# Fitting an antibody to a Streptomyces response regulator

How do you grip a surface where charged and greasy side chains sit shoulder to shoulder? That was the problem posed by our target, a two-component system response regulator from Streptomyces, or possibly one domain of it. Its largely helical site mixed arginine and lysine with acidic residues and hydrocarbon patches, so a binder had to cover the oily parts without stranding the charges.

The target sequence: MVIRGTTERLTCPFRHAGKDPAAEVAKVNLLTAREKEVLLHLGTGAGNRELAGKLGIAERTVKAHIQRIVMKLDQSTRLEAAVLSVLAHNLLCADPECRPCNTPGAQHQRAGVALS

The starting antibody Fv: VH: QVQLQQSGTELMRPGASVKISCKAFGYGVTNSLINWMKQRPGQGLDWIGYIFMANGKSTNNRKFKGKATLTVDRSSSTAYMELSSLTSEDSAVYYCARDDPKDDISVYWGQGTLVTVSA VL: DIVLTQSPTYLAVSLGQRATISCRASESLYVFGENDLHWYQQKPGQPPKLLIYRASNLQSGIPARFSGSGSRTDFTLTINPVETDDVATYYCQQDLIEPFTFGSGTKLEIK

A model of the two together, with the target as the first chain:
């Protein structure tokens, strides 16, 4: 039996709020290189003190960058920006050894198996 | 080429409001912060705030809270600054400046708009 | 707020000599291996013109006789040799932390 009634408990919260996560990812292209670097680290969930240590800058400077990033991404909170950082990881990360950035392919094969 | 063209001189009475325009030309306008500065005669520069062209979000210097309101019209690539409740202290040249979209350095400046407030 | 203190307020230099202008920040401007301190020239009736960005980088179209140096809190603009076209007011400016701030300016004259 298929009952296609809608209840508020089963409605996708993104669709209900009129948000498209994929469209939000594209906004990362509006940021400067410095802002993208801060955003990348923000996605790890680190607080301002930890980020300041990792980036080699003052905590006040970290806070200023995060506020600017949140403003440019048209987000309401640091948490929303951090989630976007994770979703947009392939646009932010330049590490050639990062598995998410290097989509599945040759790196999934063991070195002991020749293809030719 | 990248250019900023501001609206012309404004002669105003105390208590009035004035809206200054800053039209941006060139590549990368969407990703630009448009900064606004105030310079009183014979004095240095005060940063009023900036506005992001892509979404109209702004950050204002608290010194100008309630005085200056920043907006944009994305379809015409024009930023606006409205000064409210004008006093003689608001008599100054006002500049807009656009950053390089890659690094947020204010490289291009408008010609300035003179606002004179007198009884 | 980050305060930028320029010295001297007035500077008179002979043609062909070196002019040196100092800017001291109340907090370090160091960020990502650079310093967010910029130098502008302003002539009467004109908007400011960017000379040096991020402490030491010469802006495109600016003569090589302009140079910038310094780090963290202490910065210097050098004009060598000074020419008549350099008569202007010079400002340092930081854009690291809002509110963005300017130095009070240094007026350069030829003596």
């Amino acid at each position: 039996m298929v009952i296609r009634g809608t209840t508020e408990r089963l409605t996708c919260p993104f669709r209900h709020a009129g948000k498209d996560p994929a469209a939000e990812v594209a906004k990362v292209n509006l940021l400067t290189a410095r802002e993208k670097e801060v955003l990348l680290h923000l996605g790890t969930g680190a607080g301002n003190r930890e980020l300041a240590g990792k980036l080699g800058i003052a905590e006040r400077t970290v806070k200023a960058h995060i506020q600017r990033i949140v403003m440019k991404l048209d987000q309401s909170t640091r948490l929303e920006a951090a989630v976007l950082s994770v979703l947009a990881h392939n646009l932010l990360c330049a590490d050639p050894e990062c598995r998410p950035c290097n989509t599945p392919g040759a790196q999934h094969q063991r070195a002991g198996v020749a293809l030719s | 080429q990248v250019q900023l063209q501001q609206s012309g001189t404004e002669l105003m009475r105390p208590g009035a409001s004035v809206k200054i325009s800053c039209k941006a030309f060139g590549y990368g306008v969407t990703n630009s912060l448009i900064n606004w500065m105030k310079q009183r005669p014979g004095q240095g520069l005060d940063w009023i705030g900036y506005i992001f062209m892509a979404n109209g979000k702004s950050t204002n210097n608290r010194k100008f809270k309630g005085k200056a309101t920043l907006t944009v019209d994305r379809s015409s690539s024009t930023a606006y600054m409205e000064l409210s409740s004008l006093t003689s202290e608001d008599s100054a040249v006002y500049y807009c400046a656009r950053d390089d979209p890659k690094d947020d350095i204010s490289v291009y400046w408008g010609q300035g708009t003179l606002v004179t407030v007198s009884a | 707020d980050i305060v930028l203190t320029q010295s001297p307020t007035y500077l008179a230099v002979s043609l062909g000599q070196r002019a040196t202008i100092s800017c001291r920040a109340s907090e370090s401007l160091y960020v990502f291996g650079e310093n967010d301190l910029h130098w502008y020239q302003q002539k009467p009736g004109q908007p400011p013109k960017l000379l040096i960005y991020r402490a030491s980088n010469l802006q495109s179209g600016i003569p090589a006789r302009f140079s910038g140096s310094g780090s963290r809190t202490d910065f210097t603009l050098t004009i060598n040799p000074v020419e008549t076209d350099d008569v202007a007011t010079y400002y340092c400016q930081q854009d690291l932390i809002e509110p963005f701030t300017f130095g009070s300016g240094t007026k350069l004259e030829i003596k």

I'll mark the antibody's heavy and light chain residues HC and LC; residues with neither label belong to the target. Numbering runs sequentially along each chain, not by an antibody scheme. Every structure and every verdict on binding came from computation, and none was measured.

In the starting model, HC CDR-H2 lay against Leu30, Met71 and Lys72, while LC CDR-L1 covered the region around Arg34. Acidic antibody residues formed salt bridges with Arg34, Arg60, Arg68 and Lys72. Each round mutated the best design so far and was judged against it.

## Round 1: HC N31E and LC F32L

HC N31E, in CDR-H1, and LC F32L, in CDR-L1, together gave a predicted loss. HC Glu31 rested on Leu30, as the asparagine had. LC Phe32 had spread across Arg34, Glu37, Val38, Leu55 and Ile57, but leucine no longer reached Val38 or Ile57. That made the smaller side chain a suspect, although a paired change could not establish it.

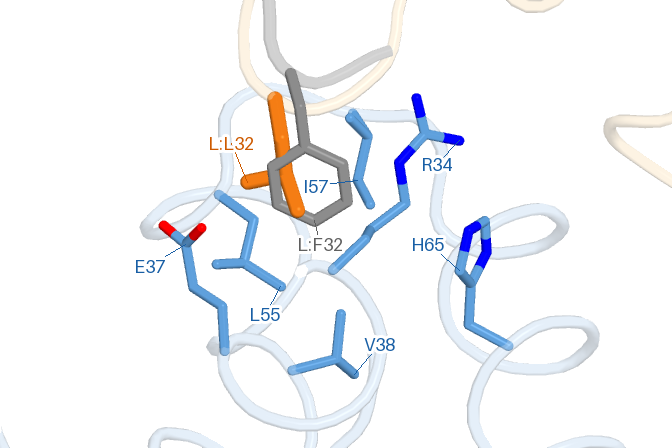
LC F32L beside Arg34, Glu37, Val38, Leu55 and Ile57, with the old side chain gray, the new one orange and target residues blue. Here and below, any dashes link polar atoms that lie close in one sampled model; the text follows the consensus of the predictions, so the two can differ.

## Round 2: LC F32L

With LC F32L alone, predicted affinity again decreased. Leucine retained only Glu37 and Leu55 from the ring's contacts, and a new salt bridge from LC Glu34 to Arg34 did not compensate. A short, branched side chain probably could not span this patch. We stayed with the starting design.

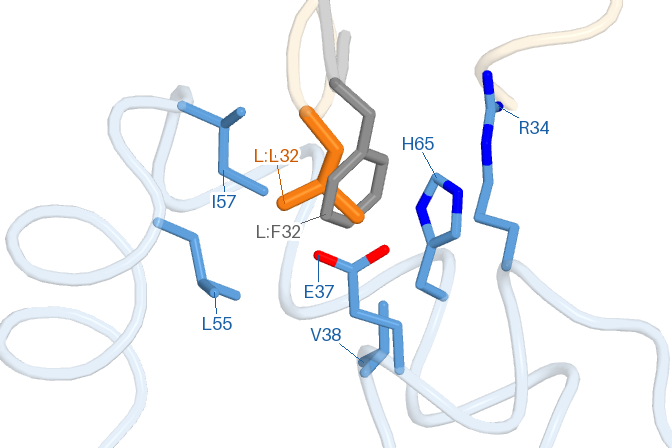
LC F32L among Arg34, Glu37, Val38, Leu55, Ile57 and His65.

## Round 3: HC K102D

Reversing a charge in CDR-H3 with HC K102D left predicted affinity about the same. The lysine had only grazed Thr32 and Ala33, and the aspartate found no lasting partner, though LC Ile97 picked up Ala64. Apparently neither side chain contributed much, and the mutation was not kept.

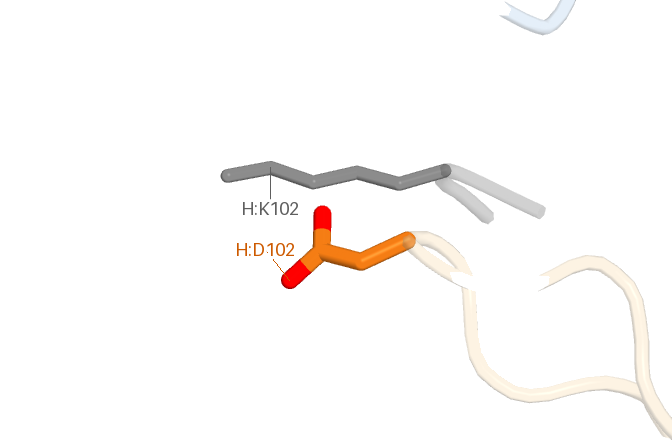
HC K102D, with no target residue near enough to be drawn.

## Round 4: LC D36S

LC D36S, in CDR-L1, produced a predicted loss. The aspartate's salt bridge to Arg34 became a hydrogen bond from serine, and LC Phe32 slipped off Ile57. A neutral hydroxyl was presumably a poor substitute for a carboxylate facing a positive guanidinium group.

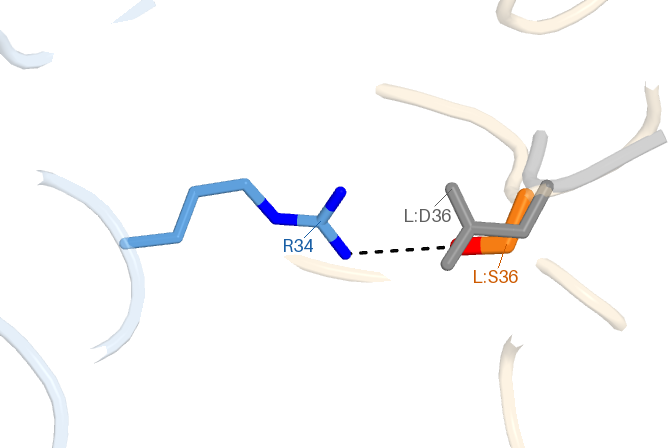
LC D36S next to Arg34.

## Round 5: LC Y30W

LC Y30W, also in CDR-L1, made no real difference to predicted binding. Tryptophan skimmed Gly56 and Ile57 just as tyrosine had, so the larger ring seemed to find nothing more to cover. The salt bridge from LC Glu34 to Arg34 reappeared, but the starting design remained the best so far.

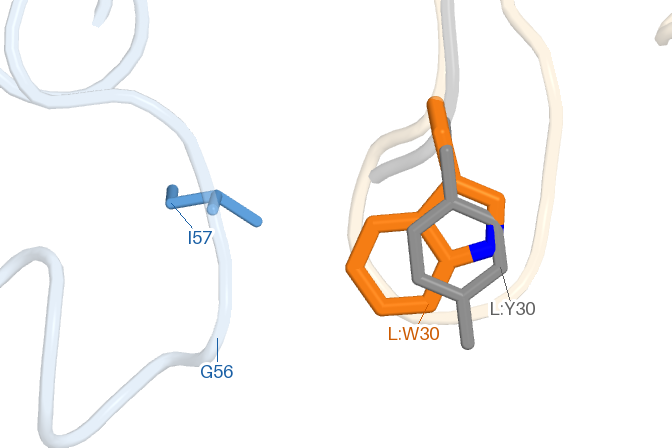
LC Y30W near Gly56 and Ile57.

## Round 6: HC Y50F, HC D103F and LC F32Y

Predicted affinity fell when HC Y50F, HC D103F and LC F32Y were combined. In CDR-H2, HC Phe50 lay against Arg68 and Met71 but lacked the hydroxyl that had hydrogen-bonded to Arg68. In CDR-H3, HC Asp103 had brushed Thr32, whereas phenylalanine made no stable contact.

LC Tyr32 kept only Arg34, perhaps because its hydroxyl suited the greasy patch poorly. LC Val31 also left Arg34, and the LC Leu96 backbone lost its hydrogen bond to Arg68. Despite new contacts to Ala64 and Asp74, the combination was dropped, with no single mutation identifiable as the cause.

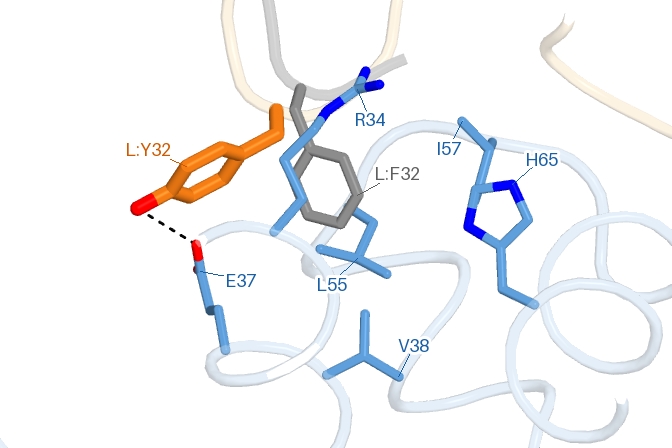
LC F32Y with Arg34, Glu37, Val38, Leu55 and Ile57.

## Round 7: LC R54E

LC R54E, in CDR-L2, led to a predicted loss. You might have expected otherwise, since LC Arg54 sat close to the like-charged Arg34. Yet the glutamate hardly met Arg34 and formed no salt bridge. LC Val31 lost its contact with Arg34, while LC Ile97 gained Ala64. These shifts did not clearly explain the result.

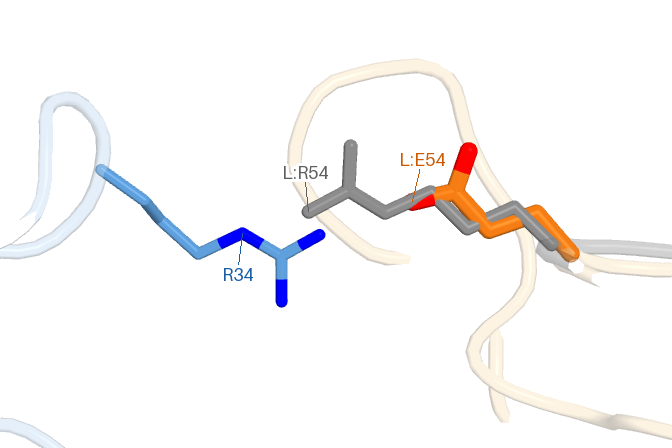
LC R54E near Arg34.

## Round 8: LC D36E

Even the conservative LC D36E decreased predicted affinity. The salt bridge to Arg34 survived, but the contact between LC Val31 and Arg34 did not. Taken with the serine result, this suggested that the position needed both a negative charge and aspartate's short reach.

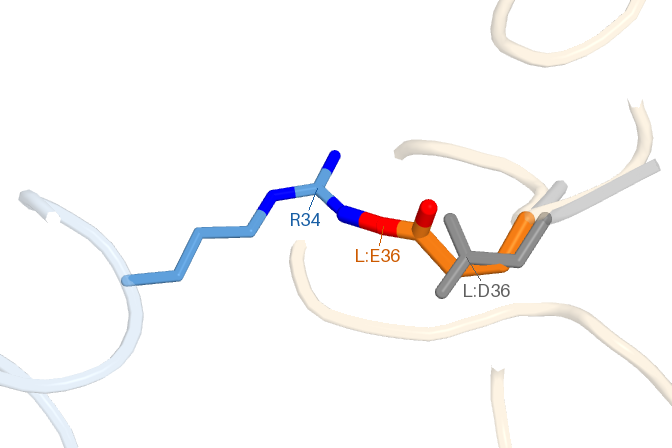
LC D36E beside Arg34.

## Round 9: LC E34D

Shortening another CDR-L1 acid, LC E34D, left the prediction essentially level. Glutamate had been at the fringe of Arg34, and aspartate formed a salt bridge with it. With LC Asp36 already paired to that arginine, a second acid may have had little to add. The starting design still stood.

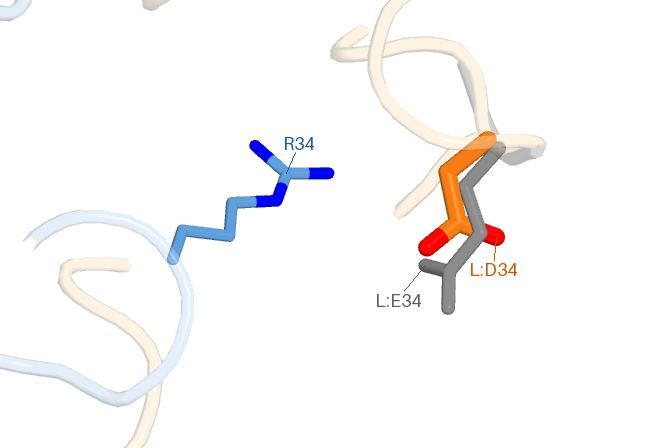
LC E34D next to Arg34.

## Round 10: LC V31S

LC V31S, in CDR-L1, brought a predicted gain. Valine had leaned on Arg34 and Ile57; serine instead hydrogen-bonded to His65. Its neighbours adjusted, with LC Tyr30 settling onto Ile57 as LC Phe32 left it. A small polar side chain apparently suited this spot because it could satisfy the histidine while the loop still covered the isoleucine. This became the best design so far.

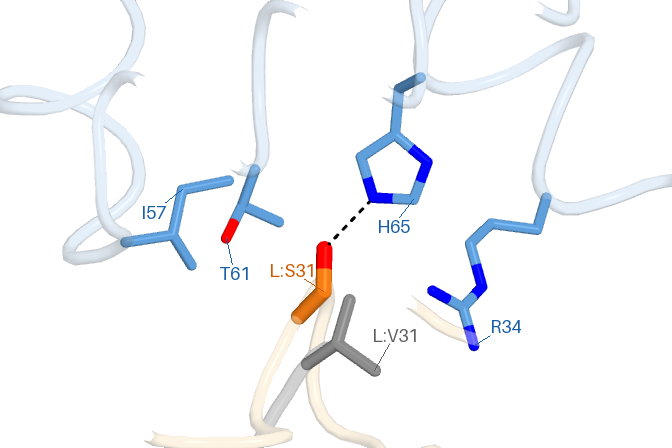
LC V31S among Arg34, Ile57, Thr61 and His65.

## Round 11: HC K57R and LC F32M

Predicted affinity increased with HC K57R, in CDR-H2, and LC F32M. Arginine preserved the lysine's contact with Met71 and salt bridge to Asp74, and added a hydrogen bond to the Gln75 backbone. HC Asn55 also came against Asp74.

LC Met32 gave up His41, which the phenylalanine had touched in this background, but held Arg34, Glu37, Val38 and Leu55. Long and unbranched, it may have followed the surface where leucine could not. Neither mutation was tested alone, and both were carried forward.

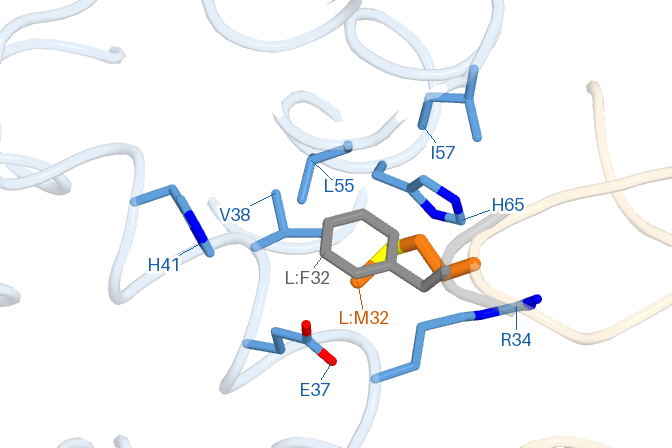
LC F32M with Arg34, Glu37, Val38, His41 and Leu55.

## Round 12: HC Y50H and HC P101T

The pair HC Y50H and HC P101T had no appreciable effect on predicted affinity. HC Tyr50 by now touched only Met71, and histidine added Arg68. In CDR-H3, threonine lost the proline's glancing contact with Thr32. Elsewhere, packing grew around Met71 and Asp74, but the LC Leu96 backbone released Arg68. These changes may have cancelled, and neither mutation was retained.

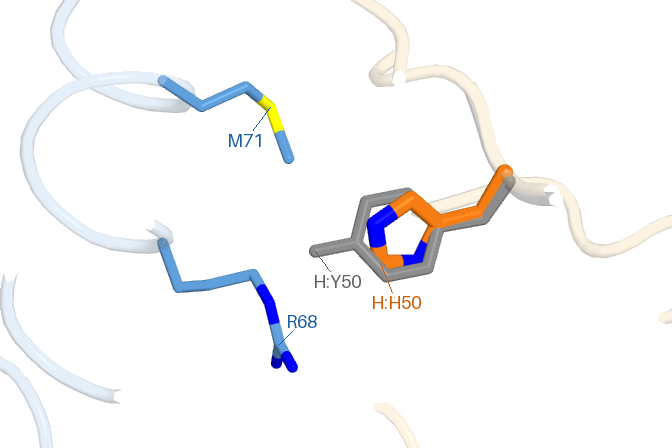
HC Y50H beside Arg68 and Met71.

## Round 13: HC R57W and LC M32Y

HC R57W with LC M32Y caused a large predicted loss. The complex could not be modelled reliably, so there were no new contacts to read. Tryptophan could not have reproduced arginine's salt bridge to Asp74, and tyrosine at LC 32 had already featured in a predicted loss. Either or both might have been responsible, and we kept the round 11 design.

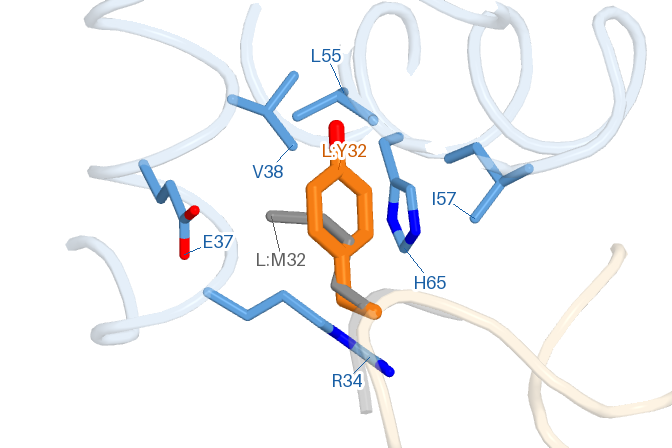
LC M32Y laid onto the earlier design's pose, near Arg34, Glu37, Val38 and Leu55.

## Round 14: HC N31E, HC K102R and LC D95N

Together, HC N31E, HC K102R and LC D95N yielded a predicted gain. HC Glu31 stayed on Leu30. HC Arg102 exchanged the lysine's faint contacts with Thr32 and Ala33 for packing against Leu30 and a hydrogen bond to the Asn29 backbone. In CDR-L3, LC Asn95 lost the aspartate's slight contact with Arg68.

Around them, HC Pro101 reached Leu30 and HC Tyr50 regained its hydrogen bond to Arg68. HC Leu33 and HC Asn55 let go of Lys72, and LC Arg54 no longer crowded Arg34. The new arginine offered a plausible explanation, as it could reach and bond where aspartate had not, but the credit belonged to the trio. All three were kept.

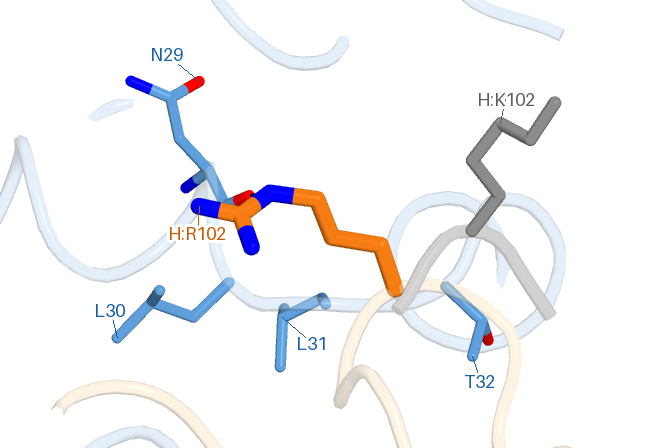
HC K102R with Asn29, Leu30, Leu31 and Thr32.

## What this target asked of a binder

The round 14 design was the best overall, with a confidently modelled interface and a large predicted gain over the start. It carried HC N31E, K57R and K102R, and LC V31S, F32M and D95N.

Its sequence: VH: QVQLQQSGTELMRPGASVKISCKAFGYGVTESLINWMKQRPGQGLDWIGYIFMANGRSTNNRKFKGKATLTVDRSSSTAYMELSSLTSEDSAVYYCARDDPRDDISVYWGQGTLVTVSA VL: DIVLTQSPTYLAVSLGQRATISCRASESLYSMGENDLHWYQQKPGQPPKLLIYRASNLQSGIPARFSGSGSRTDFTLTINPVETDDVATYYCQQNLIEPFTFGSGTKLEIK

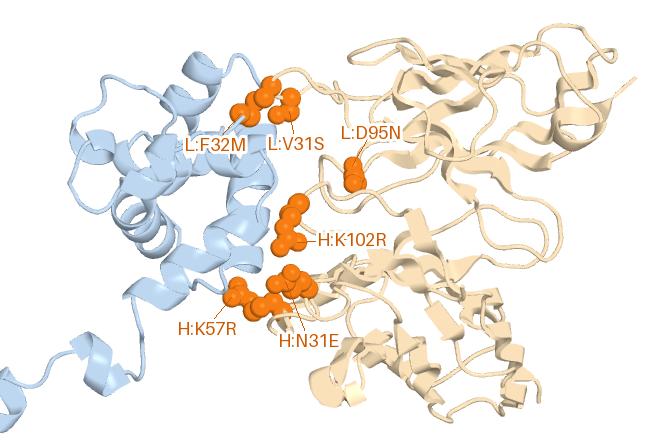
The final complex, with the target pale blue, the antibody pale orange and side chains that differ from the start as orange spheres.

On the light chain, the predictions favored aspartate at LC 36 for Arg34, a small polar residue at LC 31 for His65, and a far-reaching nonpolar side chain, methionine or phenylalanine, at LC 32 over Val38 and Leu55.

On the heavy chain, they favored designs with arginine at HC 57, facing Asp74 and Gln75, and at HC 102, by Asn29 and Leu30, though each arrived with other mutations. HC Tyr50 engaged Arg68 and Met71. HC Phe52 covered Leu30, Met71 and Lys72, while HC Asp104 paired with Arg68 and Lys72 and LC Glu27 with Arg60; those three positions were never varied.

The predictions argued against leucine at LC 32, serine or glutamate at LC 36, and glutamate at LC 54. Tyrosine at LC 32 and tryptophan at HC 57 were suspect, but only from combined mutations. Extra bulk at LC 30 or another salt bridge to Arg34 offered no predicted benefit.